# Side-chain replacements in a minibinder for a bacterial JAB domain protein

A tryptophan, set beside a proline in a loop rich in aspartates, is the most distinctive residue of this site on a bacterial JAB domain-containing protein. The starting design is a 63-residue minibinder that meets both this loop and a leucine-rich target helix. All structures and binding effects described here are computed, and none has been measured.

Target sequence: MAIKPEEQHLTQEHPLPTPEPINVPRASLEEIFKLARESYPNECCGWLTGDKNSNDAPGVRSAINAYEPETHPTAKDRSAQTAFVISDGDLLALNRTLDDDVRPRIIYHSHPNGRAYFSETDKANASDPWGDGPAYPVHQIVIGIDSDRVVEARQFAWNEQTEDFVEIAEYEGLDI

Starting binder: MYRELAPGVYLYDDGTIVIELRLPGAEPLYVASFDTEGKVTEENVEALAKEAYRRAKEELRER

The two are predicted to dock like this:
């Protein structure tokens, strides 16, 4: 069997584009900063919404972080359990609105240690369980907040070429 | 007894796969379970778990 001289594809040498930041109007950003302050020292979470044809995500939808360690379902409700706590409704609302004209564009959460770093844990939470891509087709904002102020915030997005979340924007904090 | 195959993805000794869906920083708001009918092997467990995850997201979307 003869092996042909290989034909080299060199298209991979030029830089691949990073995702464009979704624009968050300053008023919307300050609203989620206020929500992070109100939740401190607990983490807050929610998402920003925008029109599917716009690069703006001005709408704010807060979610309730209803952590209760004693009620973790995996230890006790494995074999026939399909129930979930509907009273929060947050994950259901996220999933049901993903294809709306005004849809979730950015999931946000806060870090009470003042750092808007996207940790390996944050990446895992934002990825499908195997790390093959984002769990949802949205960007991520982390708000760094401490006892004194909102220190900073940063936007992250999945980069298809590097197969990882990358930082795509930074924001000034707020003295609240 | 169970083992964690991936974050929020569990395989129980009786062949049940359990999927927890959550927002970052929050507890699971939706939990689904899937019976593998005793067909799980080390070679197919990841494929079965990925299918269970896809179905859990589909179920949540349809609610």
């Amino acid at each position: 069997m003869a092996i042909k001289p290989e034909e080299q594809h060199l298209t991979q040498e030029h830089p691949l584009p990073t995702p464009e930041p979704i624009n968050v109007p300053r008023a919307s950003l300050e609203e989620i900063f206020k929500l992070a302050r109100e939740s401190y020292p607990n983490e807050c979470c929610g998402w920003l919404t925008g029109d599917k044809n716009s690069n703006d995500a001005p709408g704010v939808r807060s979610a309730i972080n209803a952590y209760e360690p004693e009620t973790h379902p995996t230890a006790k409700d494995r074999s026939a359990q399909t129930a979930f706590v509907i009273s929060d409704g947050d994950l259901l609302a996220l999933n049901r609105t993903l294809d709306d004209d005004v849809r979730p564009r950015i999931i946000y959460h806060s870090h009470p240690n003042g750092r808007a770093y996207f940790s390996e844990t944050d990446k895992a939470n934002a990825s499908d369980p195997w790390g093959d891509g984002p769990a949802y087709p949205v960007h991520q904002i982390v708000i760094g907040i401490d006892s004194d102020r909102v220190v900073e915030a940063r936007q992250f997005a999945w980069n298809e070429q590097t197969e990882d979340f990358v930082e795509i924007a930074e924001y000034e904090g707020l003295d609240i | 007894m169970y083992r964690e195959l991936a974050p929020g993805v569990y395989l129980y000794d009786d062949g049940t796969i359990v999927i927890e869906l959550r927002l970052p920083g929050a507890e699971p708001l939706y939990v689904a379970s899937f019976d593998t009918e005793g067909k799980v092997t080390e070679e197919n467990v990841e494929a079965l778990a990925k299918e269970a995850y896809r179905r859990a997201k589909e179920e949540l979307r349809e609610r």

Each trial replaces one or two binder residues in the running best and is compared with it. A variant is carried forward only where stated.

## 1. A49→E

A49, in the binder's helix, packs against target W130. With glutamate here, the design is expected to be a much weaker binder, and no reliable pose emerges. A larger, charged side chain probably cannot fit against the indole ring.

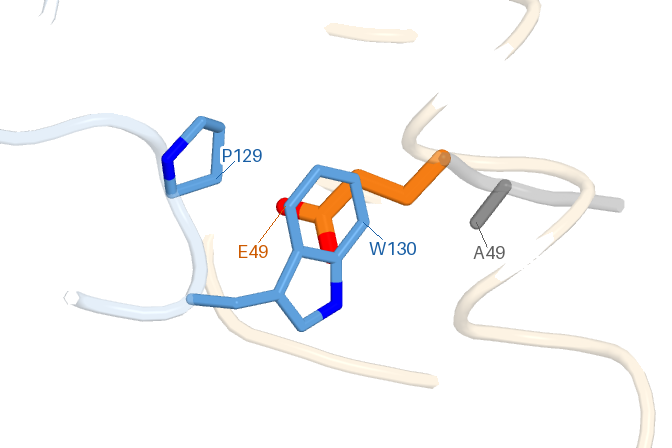
A49→E laid onto the earlier pose near target P129 and W130, with the old side chain gray, the new one orange and target residues blue. Each close-up shows one of several predicted models, with close polar atoms joined by dashes; the text follows the consensus of the predictions, so the two can differ.

## 2. G25→L

The backbone of binder loop residue G25 hydrogen-bonds to target N65. Leucine leaves predicted binding about the same. It rests against target E43 and the hydrogen bond disappears, so one contact may simply offset the other.

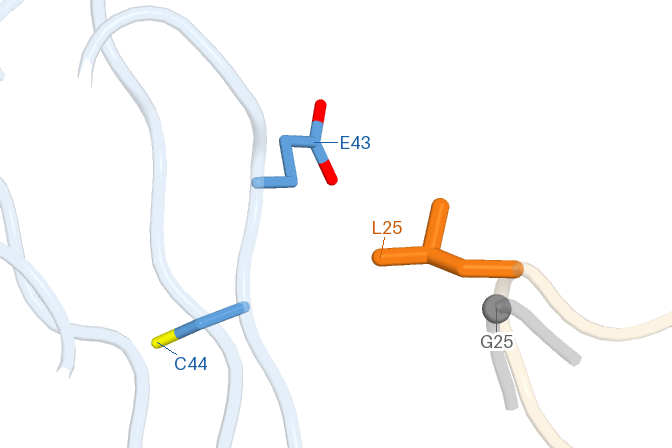
G25→L beside target E43 and C44.

## 3. L60→F

Late in the binder's helix, L60 lies against target L91, L92 and N95. The phenylalanine variant is expected to be a far weaker binder. It has no dependable pose, which suggests that a rigid ring is the wrong shape for this patch, hydrophobic though it is.

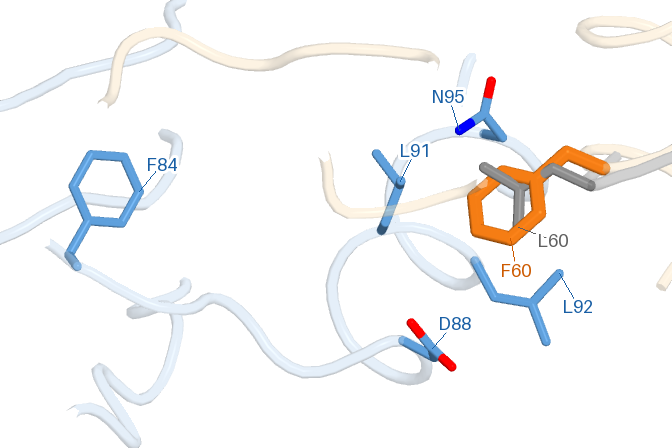
L60→F with target L91, L92 and N95.

## 4. S33→A/K57→R

S33, on the binder's fourth strand, grazes target R78, S79, A80 and T82, while helix residue K57 hydrogen-bonds to the backbone of target A135 and packs against Y136. The pair is expected to give a stronger binder and becomes the running best. A33 sits against target R78, and R57 keeps the lysine's contacts. Binder L29 gains a backbone hydrogen bond with target S87, while binder K50 loses its salt bridge to target D132. Neither replacement can be credited alone.

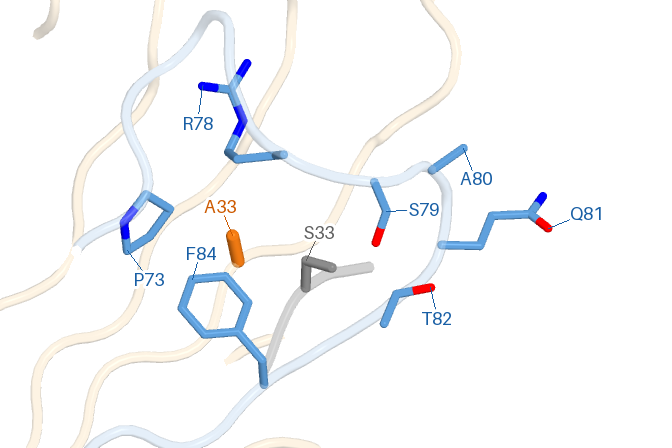
S33→A near target R78, S79, A80 and T82.

## 5. L23→M

Binder loop residue L23 contacts target L91. Methionine makes no clear difference to predicted binding. It reaches target C45 and I107 as well, but the L29 backbone bond to the target is lost. The position seems to accept either hydrophobic chain.

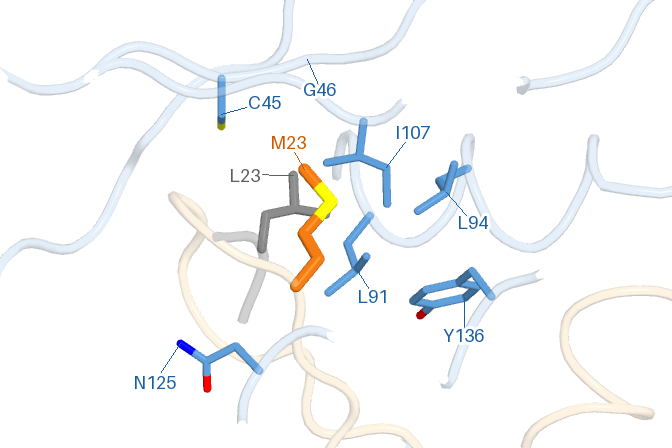
L23→M among target C45, L91 and I107.

## 6. D14→N

D14, in a binder loop, only brushes target A75. A much weaker binder is expected from the amide. N14 has no consistent target contact, the pose shifts, and binder R22 leaves target N125. Local contacts do not explain so large an effect, though the charge may help to shape the binder's own loop.

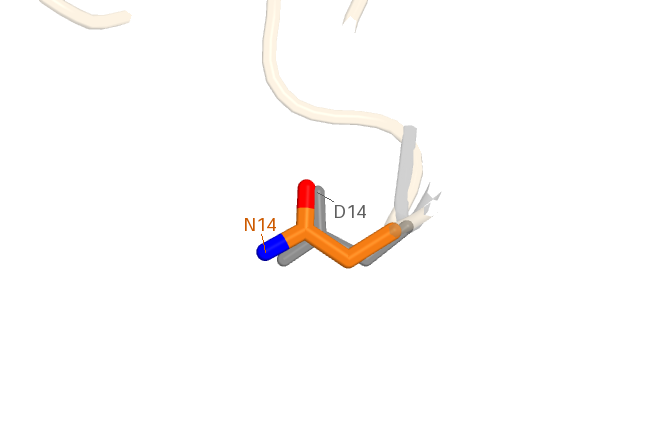
D14→N with the old binder laid onto the new pose and no target residue close enough to draw.

## 7. A33→M

Binder A33 rests on target R78. With methionine, the design is expected to bind about equally well. M33 keeps that contact and adds target A83, so there appears to be room for a longer chain but little benefit.

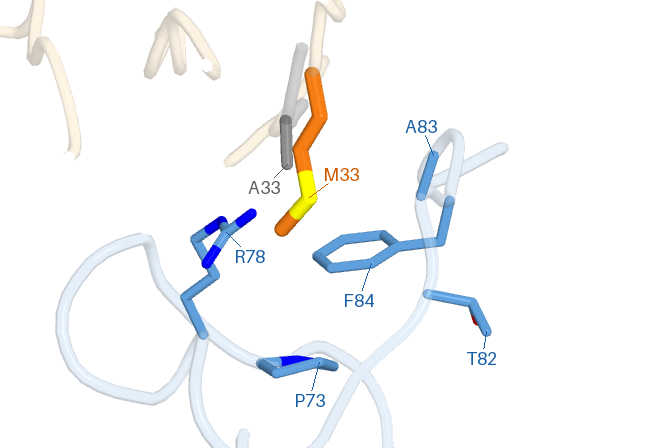
A33→M near target R78 and A83.

## 8. Y12→F/A33→S

Y12, on the binder's second strand, lightly touches target A75, and A33 packs against target R78. This variant is expected to be a weaker binder. F12 meets target K76, while S33 only skims T82 and A83. Lost packing at position 33 could contribute, but so could the missing tyrosine hydroxyl.

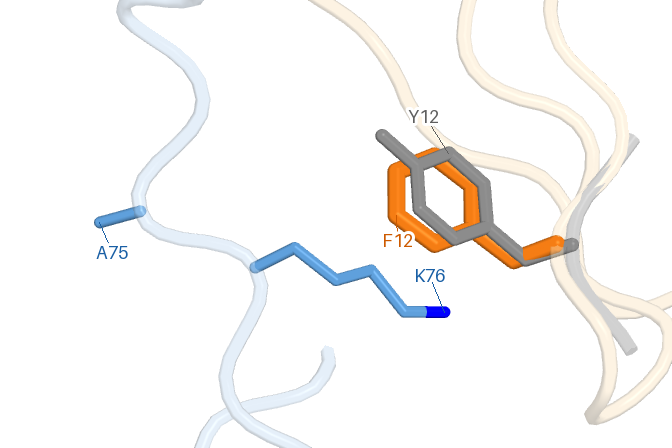
Y12→F beside target A75 and K76.

## 9. R22→A/E46→L

Binder loop residue R22 lies against target N125, and helix residue E46 grazes target W130. Together the replacements are expected to make a far weaker binder. L46 packs against the tryptophan, but A22 loses N125 and scarcely reaches target L91. Shortening the arginine is a plausible cause, although it is not tested alone.

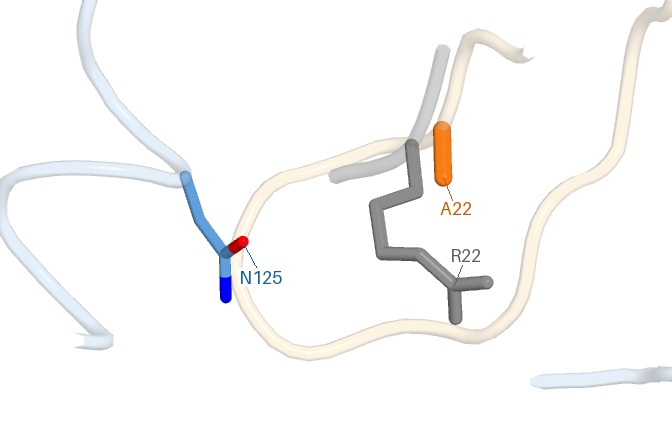
R22→A near target N125.

## 10. Y53→N

Y53, in the binder's helix, covers target P129 and W130. Asparagine is expected to yield a much weaker binder, with no credible pose. A short amide probably cannot replace the broad surface that tyrosine offers these rings.

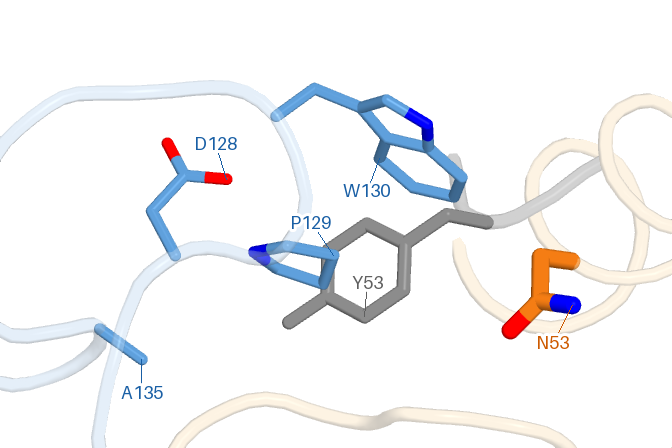
Y53→N with target D128, P129, W130 and A135.

## 11. R22→N/E27→L

In the same binder loop, R22 contacts target N125 and E27 contacts target Y67. The expectation is a weaker binder. The pose shifts, L27 settles on target A83 and V85, and N22 makes only glancing contact with N125 and Y136. This again fits a need for reach at position 22, without isolating it.

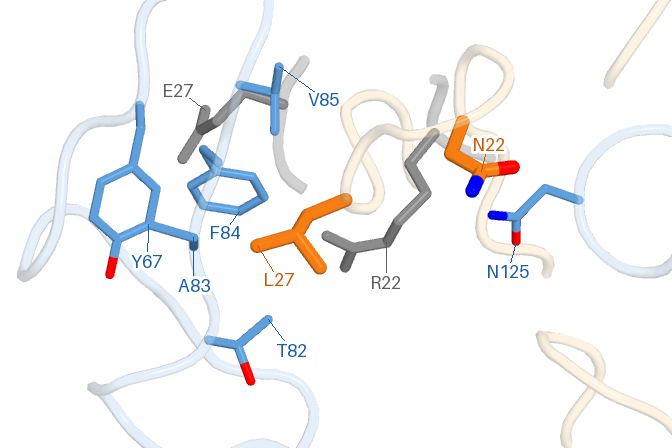
R22→N/E27→L near target Y67, A83, V85 and N125, with the old binder laid onto the new pose.

## 12. E62→D

E62, at the end of the binder's helix, has no lasting contact with the target. Predicted binding is essentially unchanged with aspartate. D62 also stays clear of the target, so shortening this acid probably matters little.

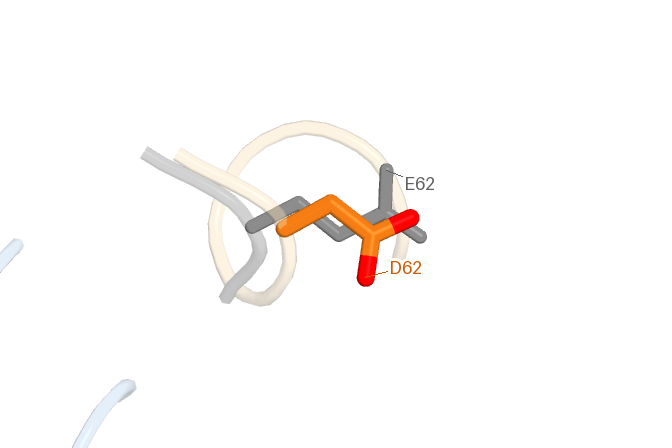
E62→D, with no target residue close enough to draw.

## 13. R57→W

Binder R57 hydrogen-bonds to the backbone of target A135 and leans on Y136. The tryptophan variant is expected to be a much weaker binder. W57 packs against target L91 and Y136 but loses the hydrogen bond. Hydrophobic bulk apparently cannot substitute for a flexible, positively charged donor here.

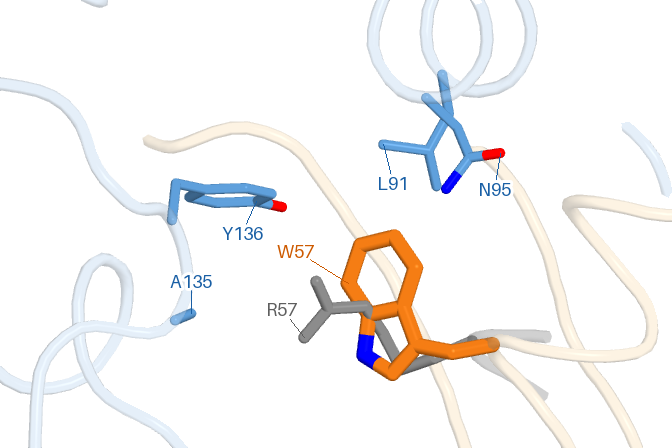
R57→W among target L91, A135 and Y136.

## 14. Y53→F

Binder Y53, which lies on target P129 and W130, loses its hydroxyl in this trial. A far weaker binder is expected. F53 touches the same residues, so the contacts do not account for the drop. Taken with Y53→N, the result suggests that both the ring and its hydroxyl matter.

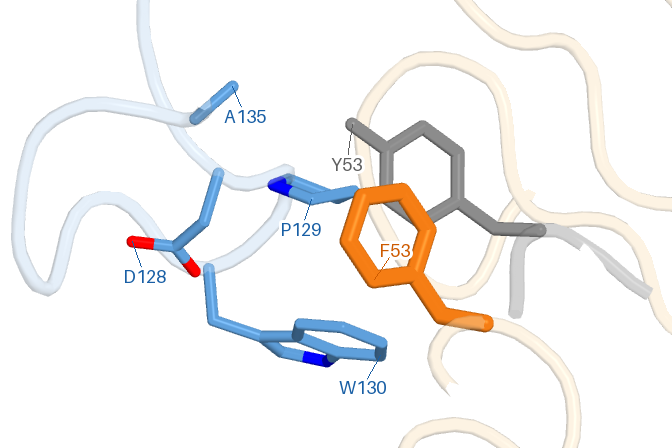
Y53→F with target D128, P129, W130 and A135.

## 15. K50→R

K50, in the binder's helix, packs against target W130. With arginine, the design is expected to be a stronger binder, and it becomes the running best. R50 keeps that packing and forms a salt bridge with target D132. Its flat guanidinium group may suit the combination of a ring and an acid. The bridge alone is an incomplete explanation, since lysine also forms it in several variants that bring no gain.

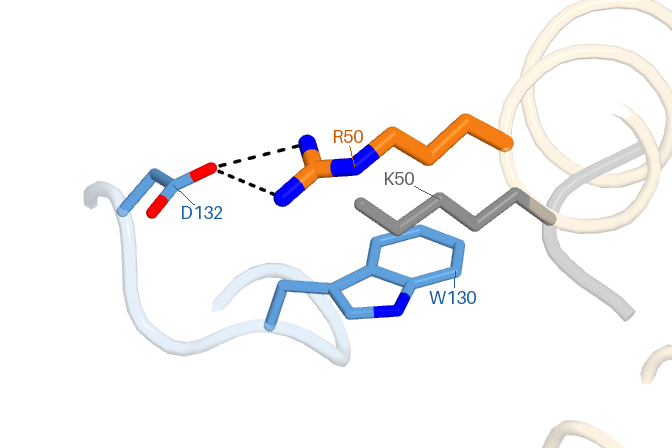
K50→R beside target W130 and D132.

## 16. V9→N

V9, on the binder's second strand, contacts target P129 and W130. Asparagine is expected to produce a much weaker binder. N9 touches and hydrogen-bonds to W130 but gives up P129, and binder R22 loses target N125. The new bond probably does not repay the loss of nonpolar packing.

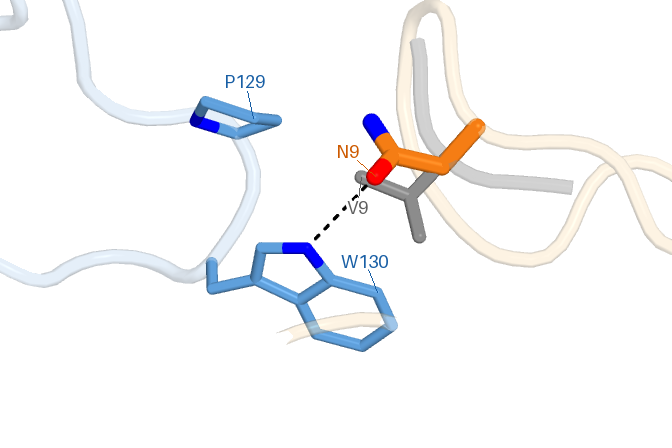
V9→N beside target P129 and W130.

## 17. E20→D

E20, on the binder's third strand, packs against target A75 and hydrogen-bonds to its backbone. The aspartate variant is expected to be a weaker binder. D20 makes no stable target contact, probably because it is one methylene too short.

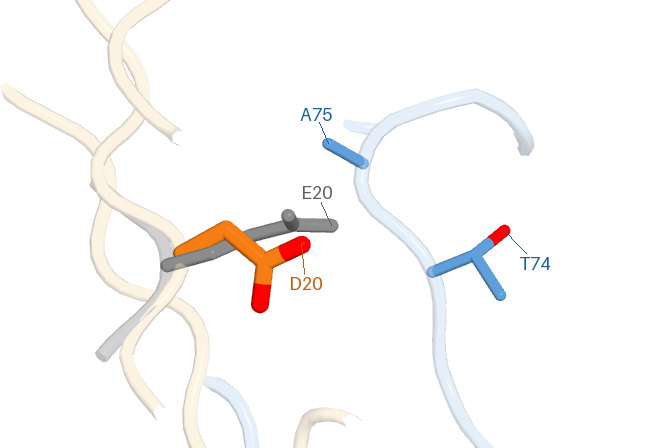
E20→D near target T74 and A75.

## 18. V18→T

V18, on the same binder strand, also rests against target A75. Threonine is expected to give a stronger binder, and the variant becomes the running best. T18 itself has no persistent target contact. Instead, the pose shifts and binder R22 gains hydrogen bonds to the backbone of target A124 and S127. The benefit may therefore be indirect, arising from better placement of that arginine.

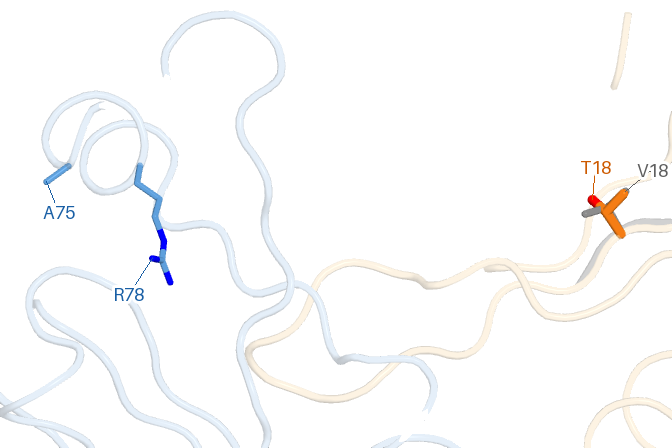
V18→T near target A75 and R78.

## 19. A26→R/R57→K

Binder loop residue A26 grazes target F84, and R57 engages the target's A135 backbone and Y136. This combination is expected to be a weaker binder. Yet R26 packs against target C45 and forms salt bridges with D88 and D90, and K57 keeps the arginine's contacts. The contacts do not explain the loss, and either replacement could be responsible.

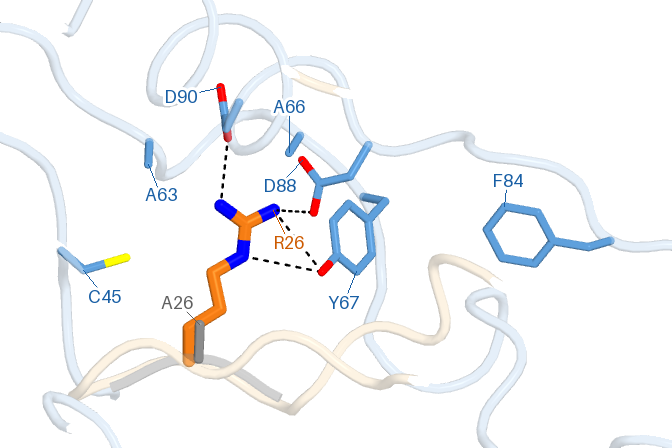
A26→R near target C45, F84, D88 and D90.

## What the target wants from a binder

The best design overall carries V18→T/S33→A/K50→R/K57→R. It is expected to be a much stronger binder than the start, and its interface is modelled with confidence.

Final binder: MYRELAPGVYLYDDGTITIELRLPGAEPLYVAAFDTEGKVTEENVEALAREAYRRAREELRER

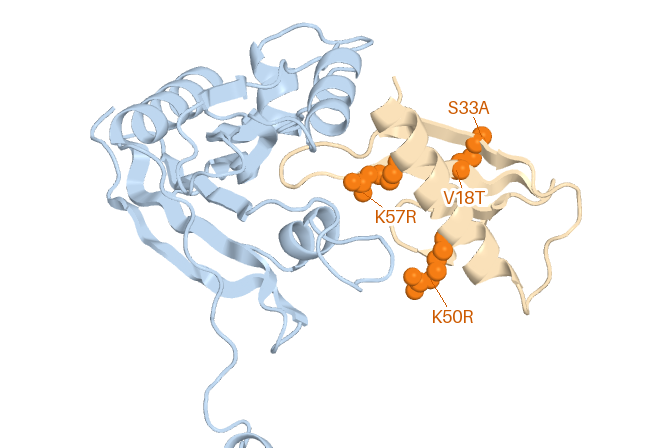
The final complex, with the target pale blue, the binder pale orange and the side chains that differ from the start as orange spheres.

The predictions favor a close-fitting cover for target P129 and W130, built from a small alanine at binder position 49, a nonpolar valine at 9 and a tyrosine, hydroxyl included, at 53. Arginine at 50 is preferred for spanning target W130 and D132. Position 57 suits a long, basic donor for the target's A135 backbone, with arginine in the best design.

At the target's leucine-rich helix, the predictions favor leucine at binder position 60 and tolerate leucine or methionine at 23. Binder R22 bonds to target A124, N125 and S127 in the final pose, although its replacements were tested only in pairs. Threonine at 18, glutamate at 20 and aspartate at 14 are also preferred to the alternatives tried.

The changes to avoid are glutamate at 49, asparagine at 9, loss of the tyrosine at 53 and aromatic bulk at 57 or 60. Extra contacts alone do not reliably improve predicted binding at this site.